Redesigning a minibinder for an Actinomycetospora DUF1330 protein

The target was a DUF1330 domain-containing protein from Actinomycetospora.

Target sequence: MPYTHLDPRRLHAIDGVPTGEPVTMLNLVRFREQADYGPDSSHEPCSGRTAYLERYVPAFRAIAPTFGGASPVYLGDAHDLLVGPDDERWDLVALMRYPDLPSLQAFLDDERYLREAAPHRVAALADWRFQVTSAR

Starting minibinder: MLDYYDQLEERAEAIKQMAREQGSVTKAEAKARFPGITEKDLLLIKQILAYDDPEVWAAENRILAQ

In silico complex, binder last:
């Protein structure tokens, strides 16, 4: 089942992350062939990849400094999934480090993020996994 | 006592029920139902509804659309 929306309830119920330490978010994403902004969109048609990389990422980068920033630890093109369901596939892997959990939560709940960035992510993605981690 | 996100979930369920009964819900109708609800609250409620039922949110443009 595809997931492309972030649940604010889950975002604010995160447990077990050490206080005051950085949080690294694992992103697994698969792009739509064509971005889907819905029937009333004013956006020019484009691929999911273009919507993600050329619309979502710039909006993300414009907003993130207000919340202490987000640092790419790793960005990679995803290739074969050697262990997993036969029909599972991903296009991009991103590990993004945030200063701490409250900063991550504030950023992803931010009205500008929700209005200006998140719609491009939702339009761009066919599927998404967003895993919370902290350093060992 | 419910925290903010538990309250958002309750409002999201009420809006979902309004949509089932009348086919869609505008932002104006949601604001009439919940005086004082903010634009940020509505944005978060849209995410809750879309997360819980992605096929219903092929119609997301009809719930809390402009």
């Amino acid at each position: 089942m595809p997931y492309t929306h972030l649940d604010p309830r889950r975002l604010h119920a995160i447990d077990g992350v050490p206080t005051g330490e950085p949080v690294t978010m694992l992103n697994l994403v698969r792009f739509r062939e064509q971005a889907d902004y819905g029937p009333d969109s004013s956006h020019e048609p484009c691929s999911g990849r273009t919507a993600y990389l050329e619309r979502y990422v710039p909006a993300f980068r414009a907003i993130a400094p207000t919340f202490g920033g987000a640092s790419p630890v790793y960005l990679g093109d995803a290739h074969d999934l050697l262990v997993g369901p036969d029909d599972e596939r991903w296009d991009l892997v991103a590990l993004m480090r945030y200063p701490d959990l409250p900063s991550l939560q504030a950023f992803l709940d931010d009205e500008r993020y929700l209005r200006e960035a998140a719609p491009h992510r939702v339009a761009a993605l066919a599927d998404w996994r967003f895993q919370v981690t902290s350093a060992r | 006592m419910l925290d903010y996100y538990d309250q958002l979930e309750e409002r999201a369920e009420a809006i979902k029920q309004m949509a089932r009964e009348q086919g869609s819900v505008t932002k104006a109708e949601a604001k009439a139902r919940f005086p004082g609800i903010t634009e940020k609250d509505l944005l978060l409620i849209k995410q809750i509804l879309a997360y819980d039922d992605p096929e219903v949110w092929a119609a997301e443009n009809r719930i809390l659309a402009q």

All structures and binding effects here were computed rather than measured.

The first variant was E60K, in a binder loop where the glutamate had no steady contact with the target. The prediction was a probable wash. The lysine found no partner either, which likely explains why reversing the charge mattered so little. The starting design stayed.

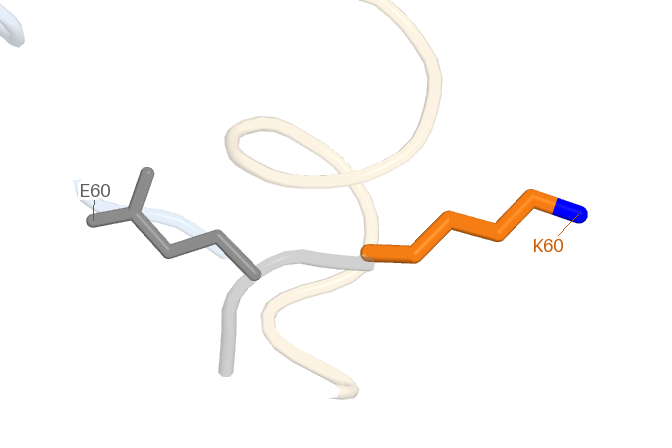
E60K, overlaid on the new pose, has no target residue close enough to draw; close-ups show old side chains gray, new ones orange and target residues blue. Dashes in these pictures mark polar contacts in a single prediction; the text follows the consensus of the predictions, so the two can differ.

Next came I48E with Y51A, both in the binder's third helix. I48 rested on the target's P8 and R9, while Y51 lay against its Y3, H5, D7 and R10 and hydrogen-bonded to R10. I'd call the pair a heavy loser for predicted binding. No reliable pose emerged, perhaps because burying a charge and removing a broad ring left little to anchor the helix.

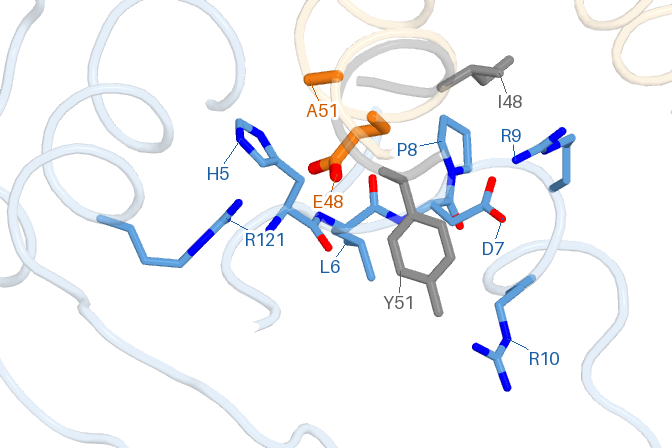
I48E and Y51A, laid onto the earlier pose, near target H5, D7, P8, R9 and R10.

Y5R and E9R changed the first helix. Y5 touched the target's P8 and H12 and hydrogen-bonded to H12 and D109; E9 formed a salt bridge with target R9. The pair is worth a look, because it severely impaired modelled binding. The complex could not be placed with confidence. Two added positive charges probably suited this arginine-rich patch poorly.

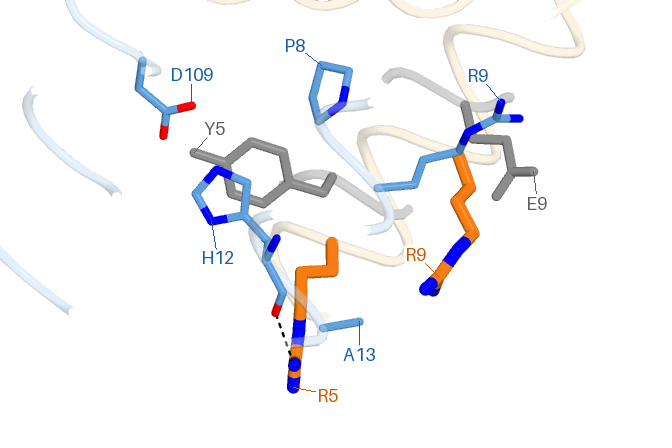
Y5R and E9R near target P8, R9, H12 and D109.

Another variant combined Y5F, at that same hydrogen-bonding tyrosine, with A50I, where a third-helix alanine touched target H5. The predicted call was reduced binding. F5 kept its packing but had no hydroxyl for hydrogen bonds. I50 still met H5, while binder Y51 lost target Y3. Either the missing hydroxyl or the added bulk could have been responsible.

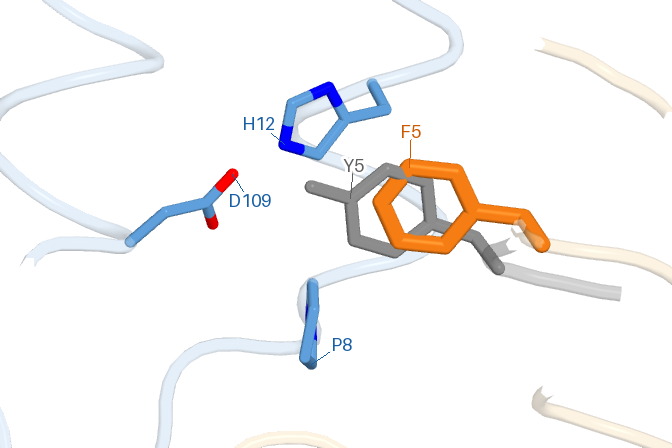
Y5F beside target P8, H12 and D109.

E9R returned with L43Y, replacing the salt-bridging glutamate and a third-helix leucine that leaned on target L114. Computed binding was much weaker. Y43 reached the target's E111, L114 and R115, but the binder's new arginine faced target R9, and binder Q47 and Y51 lost contact with P8 and H5 respectively. Charge repulsion is a plausible cause, though the tyrosine may have contributed.

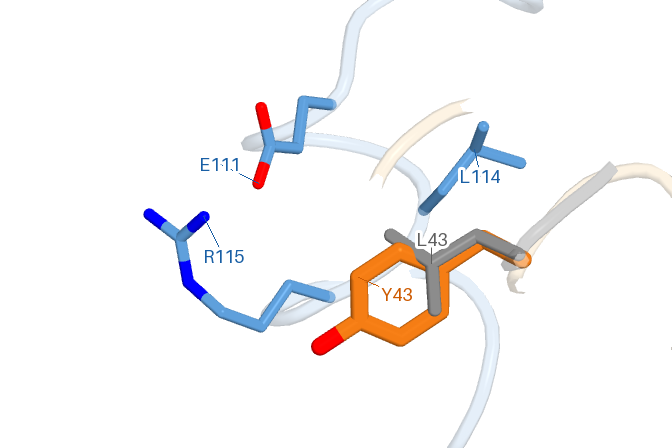
L43Y among target E111, L114 and R115.

Y51P replaced only the tyrosine spanning the target's Y3, H5, D7 and R10. It would seem to have left predicted affinity far lower. Proline touched just H5, and binder Q47 and I48 also lost contacts. It offers neither an aromatic face nor a hydroxyl, and may have distorted the helix too.

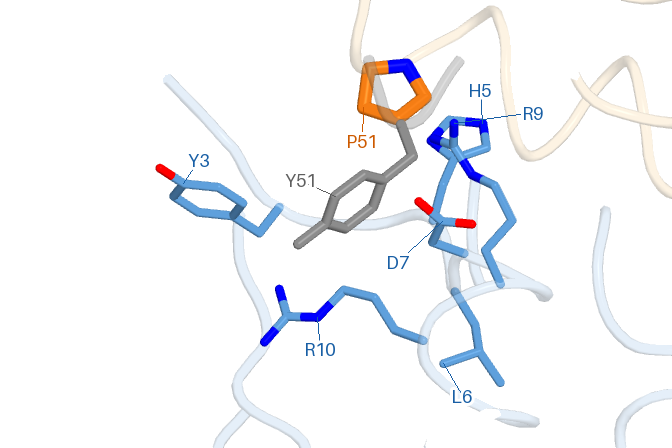
Y51P near target Y3, H5, D7 and R10.

K40Y and I48Y both fell in the third helix, where K40 touched target D109 and I48 touched P8 and R9. On this target, the pair was a probable impairment, and a large one. There was no trustworthy pose to inspect. A ring may have been too big at position 48, and losing a positive charge beside D109 could also have hurt.

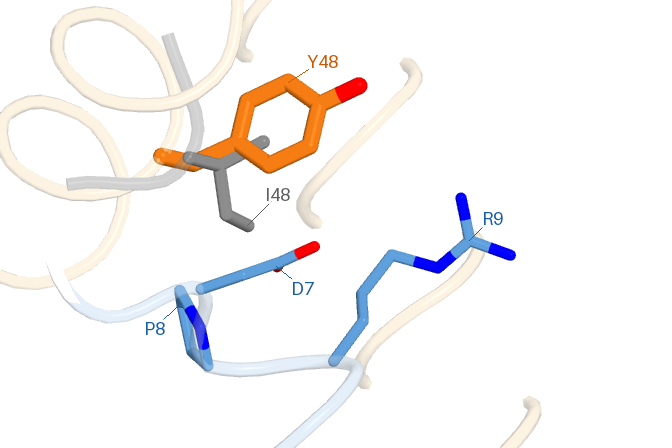
I48Y beside target D7, P8 and R9.

W57R altered the binder's first strand, where the tryptophan made no lasting target contact. I'd call it neutral for predicted binding. The arginine hydrogen-bonded to the backbone of target P2, and binder E39 gained a salt bridge with R115, while binder Q47 left P8. The new contacts apparently brought no net benefit, and the starting design remained the best so far.

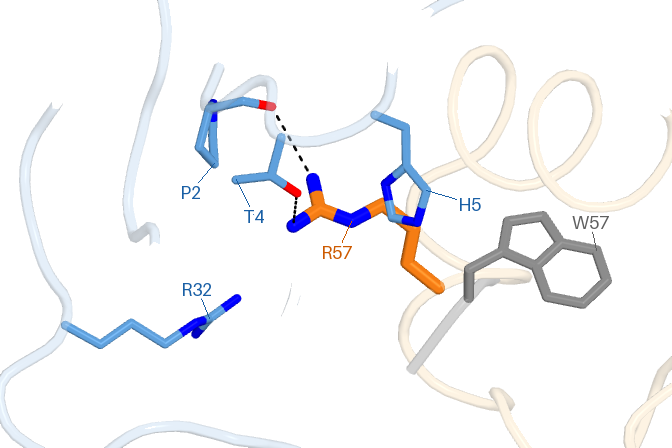
W57R near target P2, T4, H5 and R32.

E39D shortened a third-helix glutamate that only grazed the target's E111 and R115, and Y51K replaced the tyrosine bonded to target R10. This variant is worth a look, as it sharply impaired computed binding. D39 sat near target E111, and K51 touched D7 but lay close to R10. Two like-charge encounters and the missing ring probably added up.

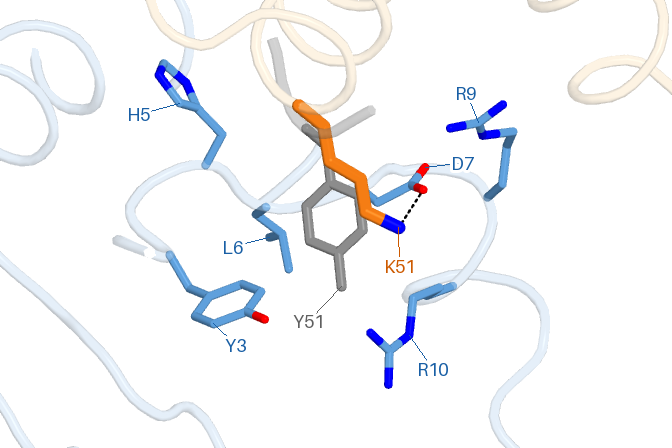
Y51K near target Y3, H5, D7 and R10.

D52N was then paired with W57R, again replacing the unengaged tryptophan. D52, in the third helix, formed a salt bridge with target R9 but also sat near the negative D7. The predicted call was enhanced binding, and this became the best design so far. N52 hydrogen-bonded to D7, R57 paired with target D36, and binder K40 gained a bond to the D109 backbone. Since W57R alone had been neutral, relieving the repulsion at D7 likely mattered, though the replacements may have cooperated.

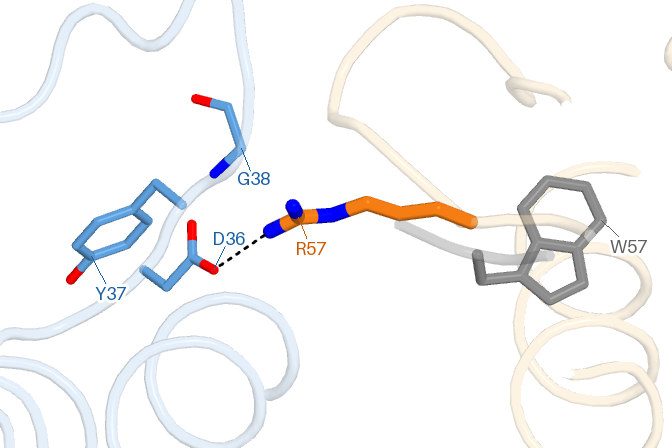
W57R beside target D36, Y37 and G38.

On that new background, N61F replaced a loop asparagine with no steady target contact. Predicted binding was much weaker. The phenylalanine found no partner, and elsewhere binder Y5 lost target R9, Y51 lost H5 and N52 lost its bond to D7. Local contacts don't explain this; the loop may have changed shape.

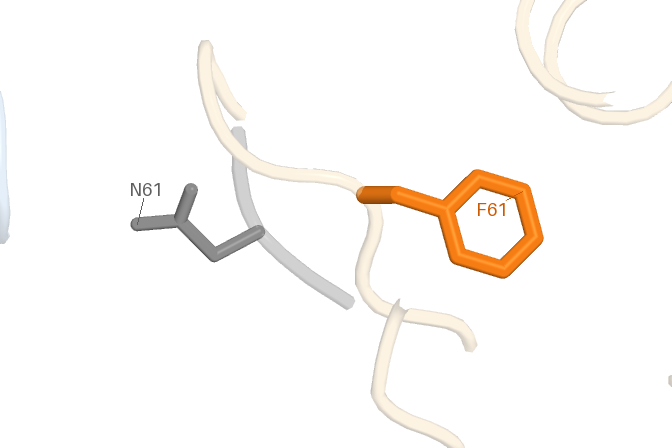
N61F, overlaid on the new pose, with no target residue near enough to draw.

The next variant combined Y51P, at the tyrosine lying against target Y3, H5, D7 and R10, with N61F in that loop. It would seem that this left modelled affinity far lower. No dependable pose was found, in keeping with the harm each replacement had done separately.

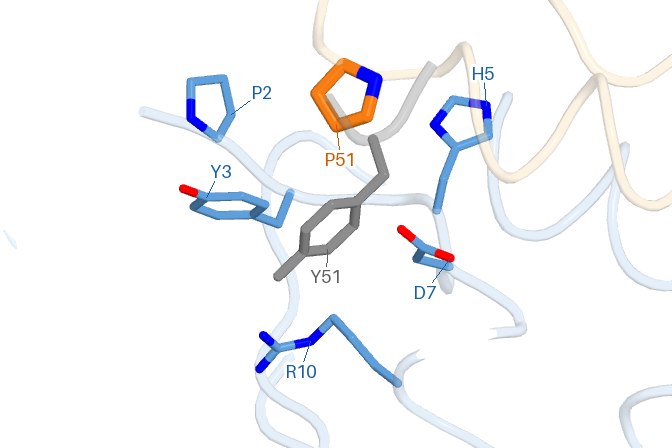
Y51P, laid onto the earlier pose, near target Y3, H5, D7 and R10.

Y51P was also tried alone on the best design so far, removing the same tyrosine contacts. The prediction was a probable impairment, again large. Proline kept only target H5, and the bonds from binder K40, N52 and R57 to D109, D7 and D36 disappeared. The tyrosine seemed to hold the surrounding interface in place.

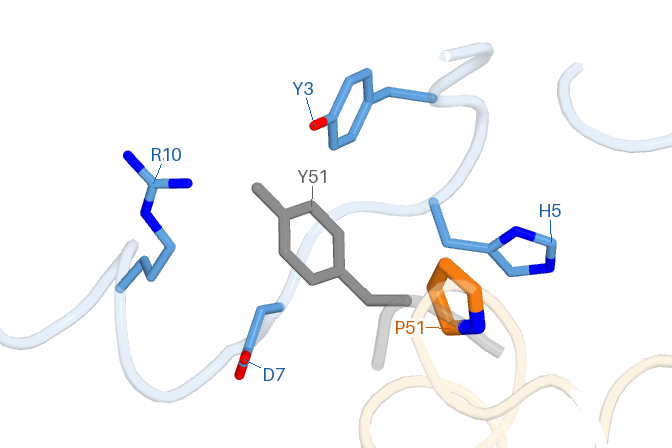
Y51P beside target Y3, H5, D7 and R10.

N52D reversed the replacement that had supplied a hydrogen bond to target D7, and came with A65G at a second-strand position making no steady contact. I'd call the pair a loser for predicted binding. D52 regained its salt bridge with R9 but faced D7 again, and binder R57 and R62 lost their salt bridges with target D36 and D40. That supports a neutral residue at 52, although glycine might also have loosened the strand.

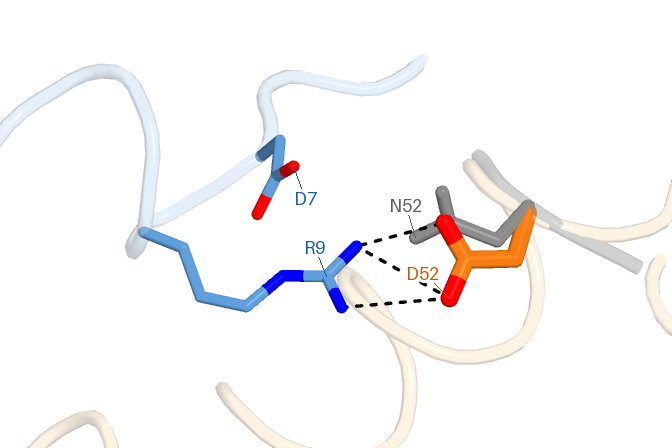
N52D near target D7 and R9.

R33Q changed a second-helix residue with no regular target contact, while L44Q replaced a third-helix leucine nestled against target P8 and L114. The pair is worth a look, because it improved computed binding, and both were carried forward. Q44 kept the leucine's contacts and added a hydrogen bond to target D109. Glutamine can pack with its stem and bond with its tip, a plausible advantage here, but it was never tested apart from R33Q.

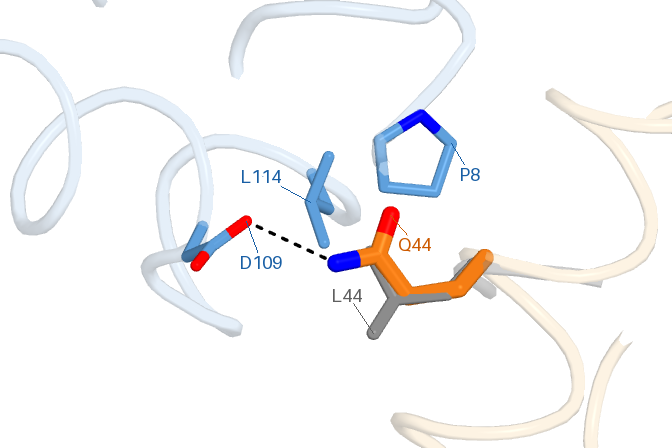
L44Q among target P8, D109 and L114.

I48V trimmed one carbon from the third-helix isoleucine, which by then touched only target P8. The predicted call was enhanced binding, making this the best design so far. Valine still met P8, and binder E9 gained packing against target R9, although binder Y5 lost its hydrogen bond to H12. The smaller nonpolar side chain may have let the helices settle more comfortably.

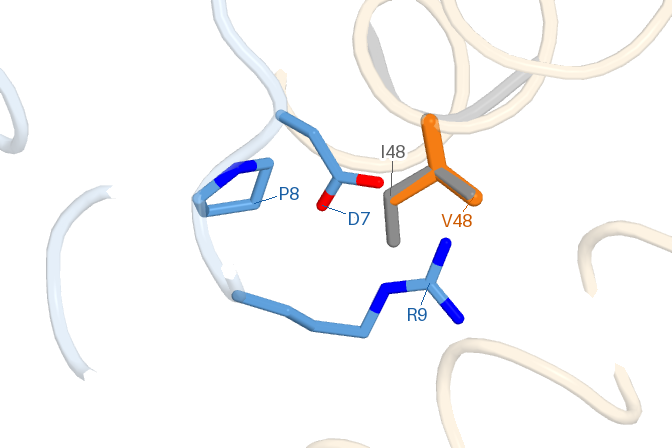
I48V beside target D7, P8 and R9.

Y51Q came with N61K. Y51 lay against target Y3, D7 and R10 and bonded to R10, while the loop's N61 now touched target D40 and hydrogen-bonded to its backbone. Predicted binding was much weaker, with no convincing pose. Glutamine probably could not stand in for the ring, and lysine may have disrupted the loop's contact. Neither was kept.

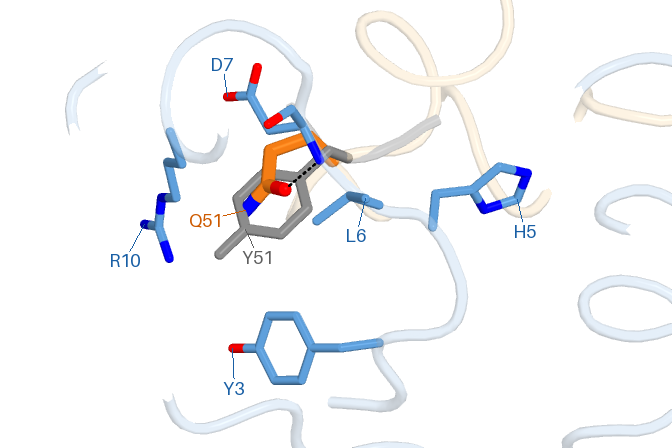
Y51Q near target Y3, H5, D7 and R10.

The best design overall carried R33Q, L44Q, I48V, D52N and W57R. It had a confidently modelled interface and was predicted to bind far better than the start.

Final minibinder: MLDYYDQLEERAEAIKQMAREQGSVTKAEAKAQFPGITEKDLLQIKQVLAYNDPEVRAAENRILAQ

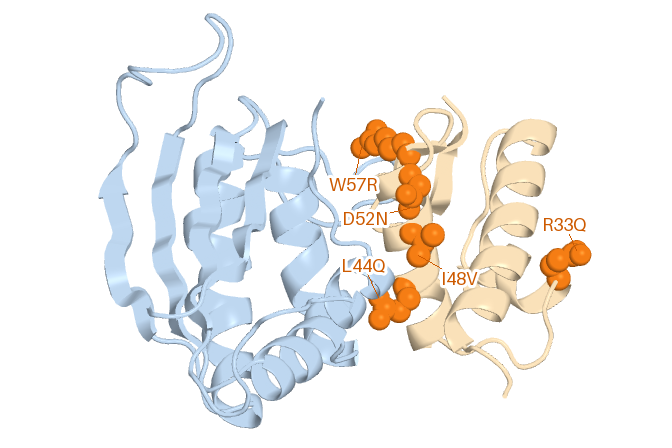
The final complex, with the target pale blue, the binder pale orange and the changed side chains as orange spheres.

The predictions favored an interface built on the binder's third helix. Position 51 wanted tyrosine, covering target Y3, D7 and R10; every variant that replaced it fared far worse. Around it, they favored a small nonpolar valine at 48 against target P8, a neutral asparagine at 52 bonding to D7, and glutamine at 44 reaching P8, L114 and D109. The best design also kept binder K40 by the D109 backbone, L43 on L114 and R115, and a small alanine at 50 against H5.

In the first helix, the predictions favored keeping Y5 against target P8 and R9, and an acidic residue at 9 to pair with R9. The target's acidic loop was met by binder R57 at D36 and by N61 and R62 at D40. They argued against proline at 51 and phenylalanine at 61 and, less firmly because the replacements came in pairs, against bulk or charge at 48, a positive charge facing target R9 or R10, and a negative charge beside D7.